Scientist: The target is the ribosomal protein L7Ae/L30e/S12e/Gadd45 domain-containing protein from a Clostridiales bacterium.

Target sequence: MNDQKVKGMIGLAVRARQAAAGSDACRILIRSGECGVLLIDSGTADNTRKKAEEMCERTGTPRRILPEGLIEAATGKSNMILGIRKGSFAEQILKESMNEE

Starting antibody Fv, numbered sequentially along each chain: VH: DVQLQESGPSLVKPSQTLSLTCSVTGDSISNDAWSWIRKFPGNRLEYMGYVGDDGDTNYNPSLKSRISITRDTSKNQYYLDLNSVTTEDTATYYCANFGLDYWGQGTLVTVSA VL: DIVLTQSPATLSVTPGNSVSLSCRASQSIGSNLHWYQQKSHESPRLLIKYASTLASGIPSRFSGSGSGTDFTLSINSVETEDFGMYFCQQAYSMLLTFGGGTKLEIK

Predicted complex (target, then binder):
């Protein structure tokens, strides 16, 4: 994964209003069927992460576990979970955040 | 507050390069991605492309061979270069942030012999 | 490219009457459709985000609806300050596109 590229893409998504930050906003986005990927900070508490993963599995929503602090660096917010709306922002983030070396 | 202002020539001859500057005040251009948009005489808007906070660019494919968007963080400015212009490039040109929340006032550029 | 087709091209209205403006996308874009107003001698201003959410400071006489491919901007009781151009814009794709615009003019 190219951390700088992923950070840049998340930043663009936020600025284009394509991101929902925090557990409640992400749940709403996933429930609406408009979530293209759920991003989870690797430092997220186990209960929170498991609930997020369960929600993704139930709905078929793609998810990515990101390096600690990457979401905060990209958004300027302390949220540990970020949902990205379906579309090319989410598709590009999925592509760039694959665990490929 | 963030303010954007376009500057450059109002008249350009066919086959030349149209060059515009956007001056940004109230924030560092390093903190956002920055766009160029143009409005044709018939009121149609065209998104031209952007330069990112890391310097990467993305251009409208219809302009890709002719367009360049660059920036100078020391001057807090970013630029549009559009090569090989024709009369069809006559438009009002706007700079804006990537989210299209802040727009410049627009500058009319006429391409005419 | 995602093509946005706006109709009508021009809409003449007497102040006090209500109008609706149409935007149709060439593919489903969910609710990822935004509306801008551009008055004479002004820059575009965001009116509606995500098809139906009013932007900050926008009067409640403006409303938006739709999802997928068909979207509507409605203005209840048009005021004289509302005349100008209205554009839809999508951000489903990073190649942002605008509709062709609807001109709202006094009848």

Colleague: All structures and changes in binding here are predictions, not measurements.

Scientist: The first step is heavy-chain Asn58 to Gly, in CDR-H2, where Asn has no steady target contact. Will it let the binder engage more strongly?

Colleague: Yes, more strongly, by prediction, so it is kept. Gly makes no steady contact either, and light-chain Met94 stops packing on target Gln92. The contacts don't explain the gain.

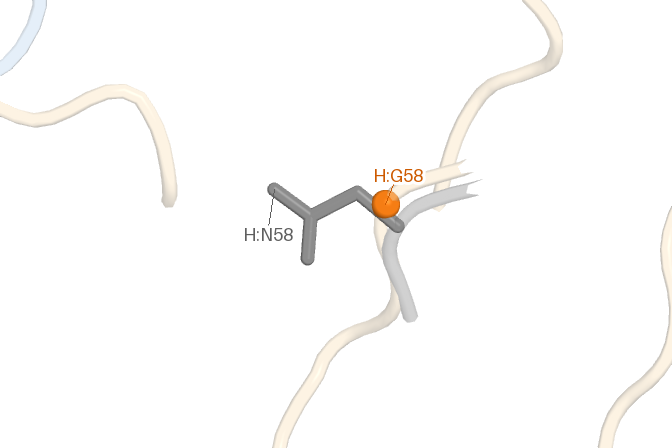
Heavy-chain Asn58 to Gly, with the old side chain gray, the new orange, and no target residue (blue in these close-ups) near enough to draw. Dashes in these pictures mark polar contacts in a single prediction; some don't hold up in repeat predictions, and the text doesn't count them.

Scientist: Light-chain Tyr92, in CDR-L3, packs on target Lys86 and Gly87 and forms a backbone-to-backbone hydrogen bond with Ser88. Is Tyr92 to Phe a help, a hindrance, or neither?

Colleague: Neither, in the model, so Tyr stays. Phe keeps all those contacts, suggesting the hydroxyl adds little.

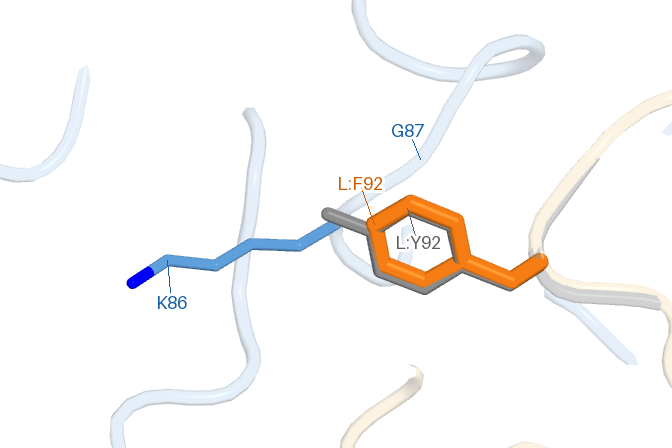
Light-chain Tyr92 to Phe, with target Lys86 and Gly87.

Scientist: Light-chain Asn32 hydrogen-bonds to target Gln18, while light-chain Ala91 grazes Gln18 and Phe89. Do Asn32 to Trp and Ala91 to Gln together give the target a stronger partner?

Colleague: No, a far weaker one is predicted, and both are dropped. The binder's placement becomes too uncertain to read contacts. Two larger side chains may crowd the site, but neither can be blamed alone.

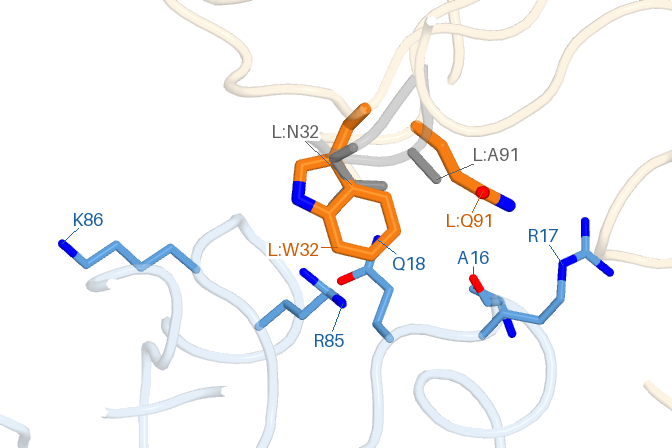
Light-chain Asn32 to Trp and Ala91 to Gln, with target Gln18, Arg85 and neighbors.

Scientist: Heavy-chain Phe98, in CDR-H3, packs on target Leu12, Arg15, Ala16 and Phe89. Does Phe98 to Ile bind more tightly than the best design so far?

Colleague: Yes, more tightly in the prediction, and it carries forward. Ile retains the first three contacts but loses Phe89, and heavy-chain Asp32 loses its salt bridge to target Arg15. A compact, branched side chain may simply fit this helix better than a ring.

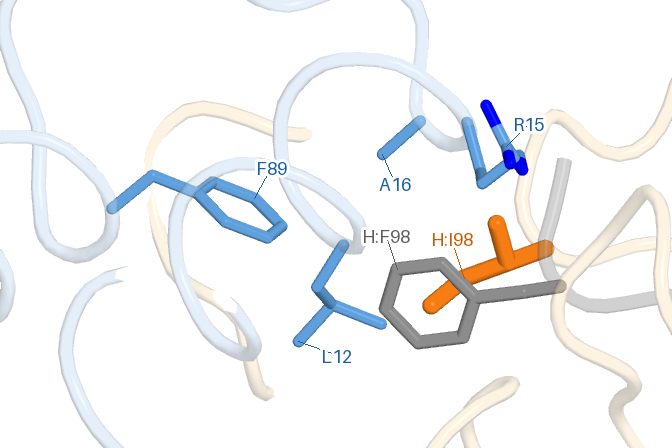
Heavy-chain Phe98 to Ile, with target Leu12, Arg15, Ala16 and Phe89.

Scientist: Heavy-chain Ser30, in CDR-H1, only brushes target Arg15. Is binding lower or higher after Ser30 to Gly?

Colleague: Neither; predicted binding is essentially the same, and Ser stays. Gly has no steady contact, so that light touch probably matters little.

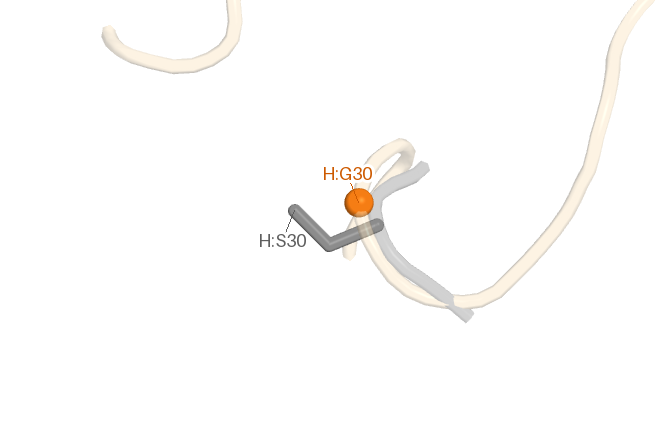
Heavy-chain Ser30 to Gly, with no target residue close enough to draw.

Scientist: Light-chain Gly30, in CDR-L1, hardly reaches target Glu34. Will Gly30 to Arg strengthen the engagement?

Colleague: No, it is modelled as about equally strong, so Gly remains. Arg forms a salt bridge with Glu34, hydrogen-bonds to the target's Gly33 backbone and packs on Glu34 and Lys86. But Lys86 is also positive, and light-chain Ser31 loses its hydrogen bonds to target Glu34 and Arg85. Gains and losses plausibly cancel.

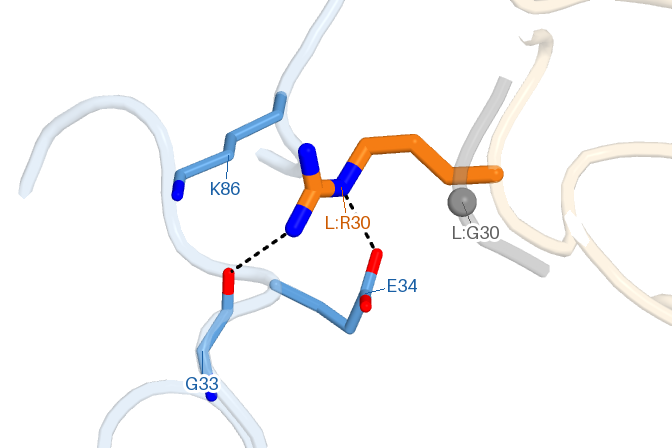
Light-chain Gly30 to Arg, with target Gly33, Glu34 and Lys86.

Scientist: Heavy-chain Asp32 packs on target Arg15. What is your verdict on Asp32 to Phe?

Colleague: Neither help nor hindrance is predicted, and Asp stays. Phe only skims Arg15, while heavy-chain Ala33 begins packing on it, perhaps compensating.

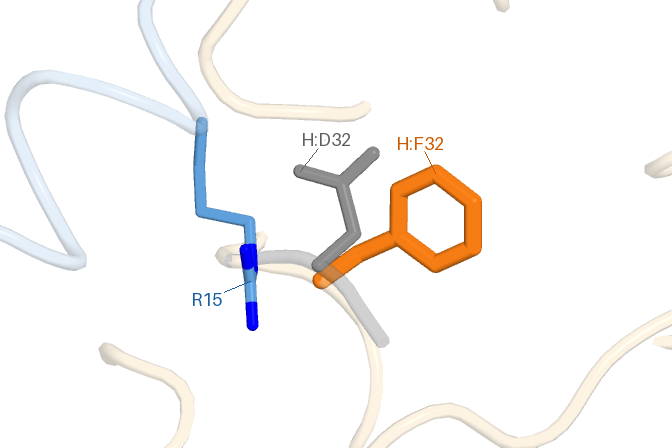
Heavy-chain Asp32 to Phe, with target Arg15.

Scientist: Heavy-chain Gly99, in CDR-H3, hydrogen-bonds through its backbone to target Arg17. Does Gly99 to Ala make a stronger partner?

Colleague: Yes, a stronger one by prediction, and it is kept. Ala packs on target Ala16 and Arg17 in place of that bond. Its methyl group may fill a small gap.

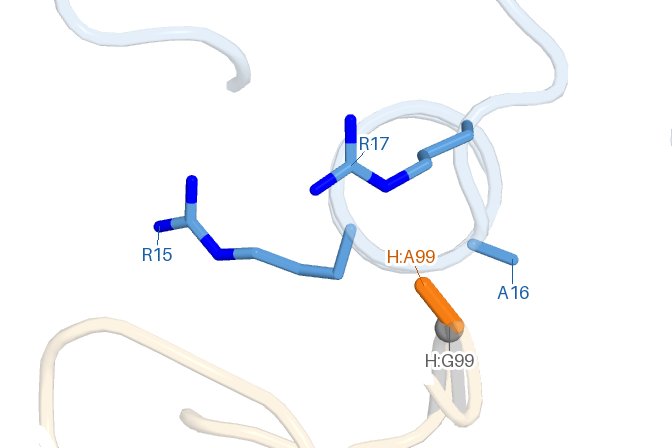
Heavy-chain Gly99 to Ala, with target Arg15, Ala16 and Arg17.

Scientist: With heavy-chain Ala99 now against target Ala16 and Arg17, does Ala99 to Val bind more tightly?

Colleague: No, far less tightly in the model, so Ala stays. Val touches the same residues, but heavy-chain Ile98 loses target Leu12. The extra bulk probably pushes the loop out of position.

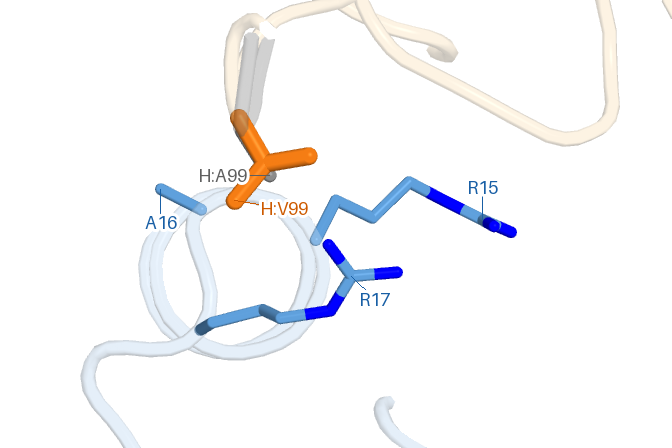
Heavy-chain Ala99 to Val, with target Arg15, Ala16 and Arg17.

Scientist: Light-chain Ala55, in CDR-L2, has no consistent target contact. Is binding lower or higher after Ala55 to Glu?

Colleague: Essentially the same, as computed, and Ala remains. Glu finds no steady partner either, which likely leaves its charge with little to contribute.

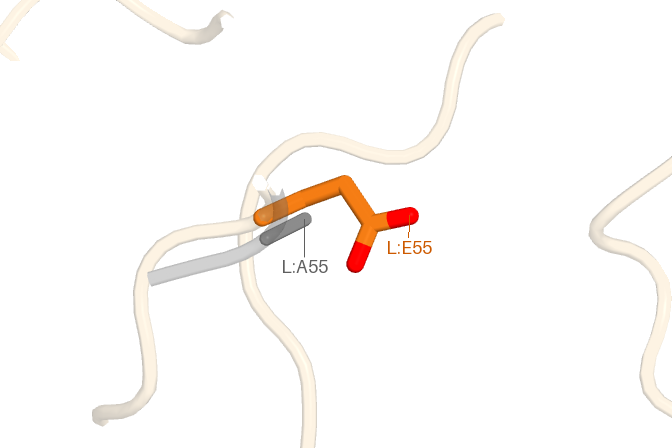
Light-chain Ala55 to Glu, with no target residue close enough to draw.

Scientist: Light-chain Met94 packs on target Met9, Ser88 and Phe89, and its backbone hydrogen-bonds to Ser88. Will Met94 to Gln engage more strongly?

Colleague: No, about as strongly by prediction, so Met stays. Gln keeps the backbone bond and Phe89 contact, gives up packing on Met9 and Ser88, and hydrogen-bonds to target Gln92. A polar contact seems to offset the lost packing.

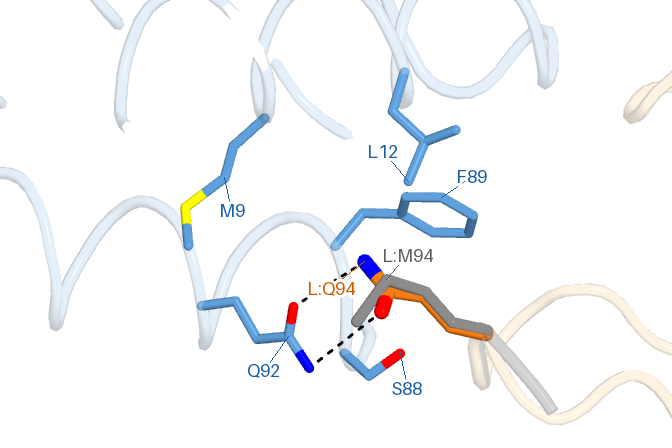
Light-chain Met94 to Gln, with target Met9, Ser88, Phe89 and Gln92.

Scientist: Heavy-chain Asp32 now just grazes target Arg15, and heavy-chain Ala99 rests on Ala16 and Arg17. Do Asp32 to Gly and Ala99 to Val together help or hinder?

Colleague: They are predicted to hinder greatly, and neither is kept. Gly still grazes Arg15, Val packs where Ala did, and heavy-chain Asp53 gains contact with Arg15. Since Val alone fares similarly, it is the likely cause.

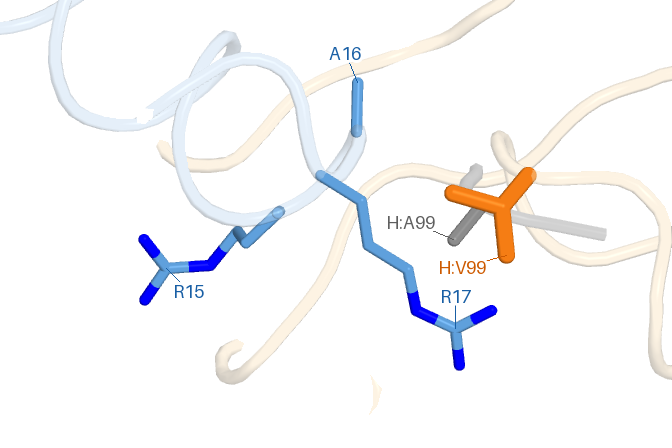
Heavy-chain Ala99 to Val, with target Arg15, Ala16 and Arg17.

Scientist: Heavy-chain Ile98 lies against target Leu12, Arg15 and Ala16. Does Ile98 to His give a stronger partner than the best design so far?

Colleague: No, a much weaker one in the model, so Ile stays. His touches the same three, and the heavy-chain Ala99 backbone gains a hydrogen bond to target Arg17. A polar ring probably suits this largely nonpolar patch poorly.

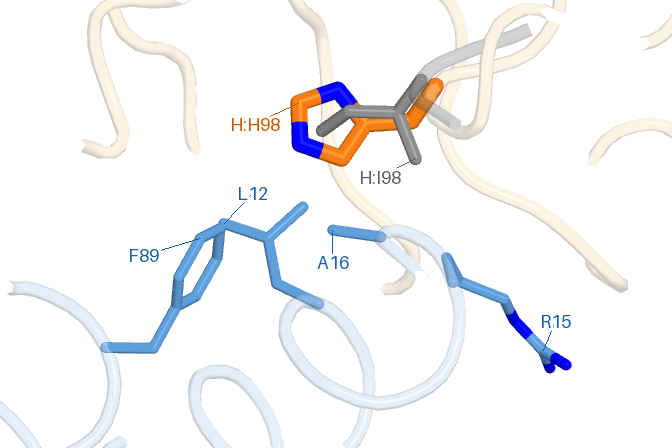
Heavy-chain Ile98 to His, with target Leu12, Arg15, Ala16 and Phe89.

Scientist: Against those same three residues, does heavy-chain Ile98 to Leu bind more tightly?

Colleague: No, less tightly by prediction, and Ile remains. Leu keeps those contacts, and heavy-chain Ala33 adds packing on target Arg15, so contacts alone don't explain it. Leu branches farther from the backbone than Ile, which suggests shape matters alongside hydrophobicity.

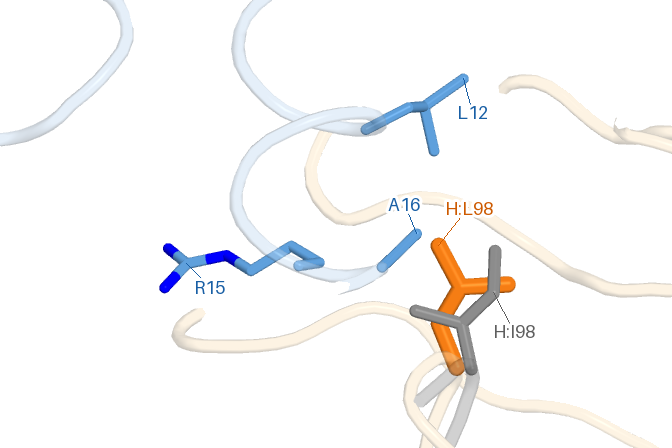
Heavy-chain Ile98 to Leu, with target Leu12, Arg15 and Ala16.

Scientist: Heavy-chain Tyr50, in CDR-H2, packs on target Leu12, and light-chain Lys49, in the framework, sits near the likewise positive target Arg17. Is binding lower or higher after Tyr50 to Trp with Lys49 to Arg?

Colleague: Higher, as predicted, and both carry forward. Trp still packs on Leu12, Arg49 now packs on Arg17 despite their like charges, and heavy-chain Asp32 packs on target Arg15 again. The larger ring may cover Leu12 better, and arginines can stack, but the credit can't be divided.

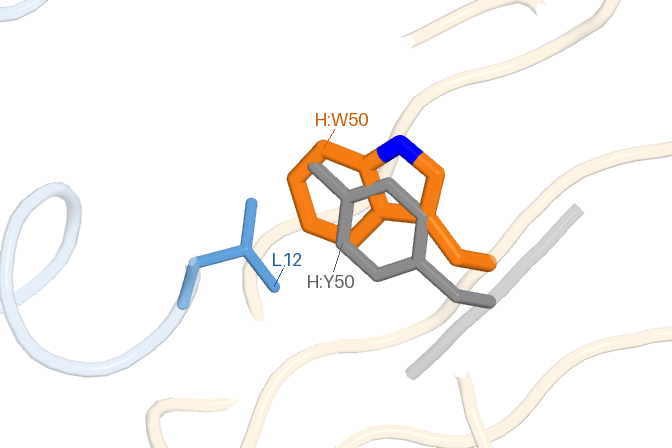
Heavy-chain Tyr50 to Trp, with target Leu12.

Scientist: Light-chain Asn32, in CDR-L1, hydrogen-bonds to target Gln18. Will Asn32 to Lys alone let the binder engage more strongly?

Colleague: No, far less strongly in the model, so Asn stays. Lys forms a salt bridge with target Glu34, packs on Arg85 and Lys86, and hydrogen-bonds to the Lys86 backbone. The light-chain Ala91 backbone picks up Gln18. However, Asn's own bond is gone, light-chain Ser31 loses its bonds to Glu34 and Arg85, and the new charge lies beside Arg85. Repulsion and crowding probably outweigh the additions.

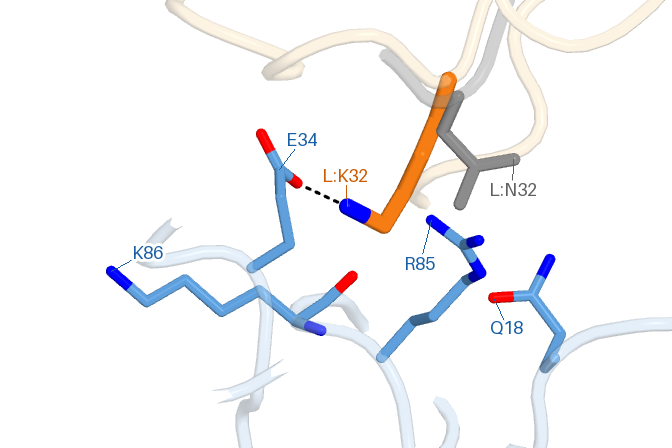
Light-chain Asn32 to Lys, with target Gln18, Glu34, Arg85 and Lys86.

Scientist: Heavy-chain Ala99 still packs on target Ala16 and Arg17. What is your verdict on reversing that substitution, Ala99 to Gly?

Colleague: Neither help nor hindrance, by prediction, and Ala is retained. Gly only brushes target Arg15, Ala16 and Arg17. The methyl's earlier advantage may depend on its surroundings, which now include heavy-chain Trp50 and light-chain Arg49.

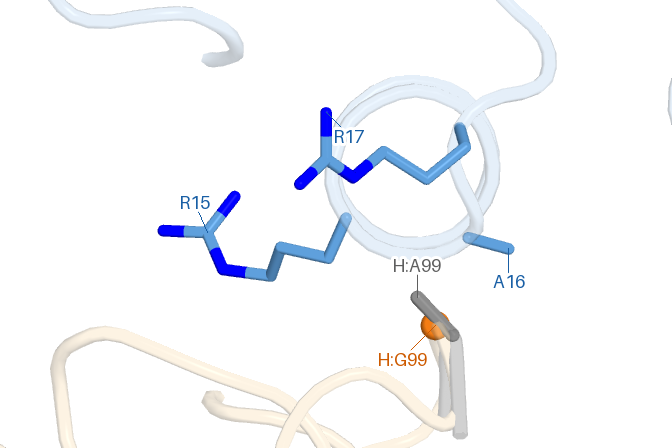
Heavy-chain Ala99 to Gly, with target Arg15, Ala16 and Arg17.

Scientist: Light-chain Ser93, in CDR-L3, makes only glancing contact with target Ser88. Does Ser93 to Asn give a stronger partner?

Colleague: No, an equivalent one is predicted, so Ser stays. Asn is just as peripheral, which probably explains the tie.

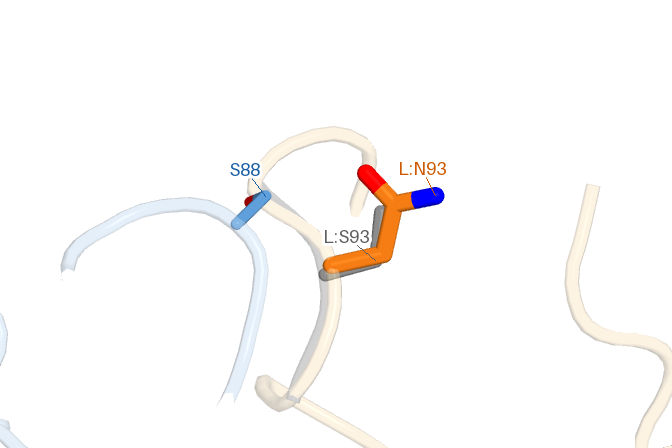
Light-chain Ser93 to Asn, with target Ser88.

Scientist: Which design is best overall?

Colleague: The one with heavy-chain Tyr50 to Trp, Asn58 to Gly, Phe98 to Ile and Gly99 to Ala, plus light-chain Lys49 to Arg. It is predicted to bind far better than the start, with a confidently modelled interface.

Its sequence is: VH: DVQLQESGPSLVKPSQTLSLTCSVTGDSISNDAWSWIRKFPGNRLEYMGWVGDDGDTGYNPSLKSRISITRDTSKNQYYLDLNSVTTEDTATYYCANIALDYWGQGTLVTVSA VL: DIVLTQSPATLSVTPGNSVSLSCRASQSIGSNLHWYQQKSHESPRLLIRYASTLASGIPSRFSGSGSGTDFTLSINSVETEDFGMYFCQQAYSMLLTFGGGTKLEIK

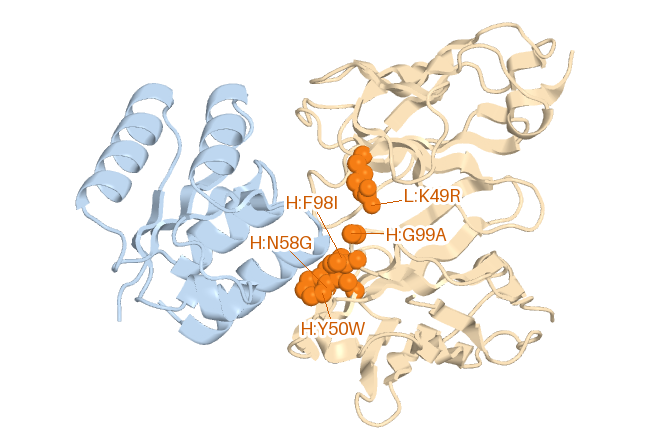
The final complex, with the target pale blue, the binder pale orange and the changed side chains as orange spheres.

Scientist: So what does this target want from a binder?

Colleague: The predictions favor close nonpolar packing on the target helix bearing Leu12, Arg15 and Ala16. That means Ile at heavy-chain 98, preferred to Phe, Leu and especially His, and Ala or Gly at 99, where Val appears too large. Heavy-chain Trp50 covers Leu12 and is favored jointly with light-chain Arg49. Acidic side chains meet the target's arginines, with heavy-chain Asp53 pairing with Arg15 and Asp101 with Arg17.

On the light chain, the predictions favor keeping small, neutral, polar Ser31 and Asn32 for hydrogen bonds to target Glu34, Arg85 and Gln18, while light-chain Tyr50 also bonds to Gln18 and the Arg17 backbone. Light-chain 92 accepts Tyr or Phe, and 94 Met or Gln, each with a backbone bond to target Ser88. They disfavor Lys at light-chain 32, and enlarging 32 and 91 together, even where a substitution promises extra contacts.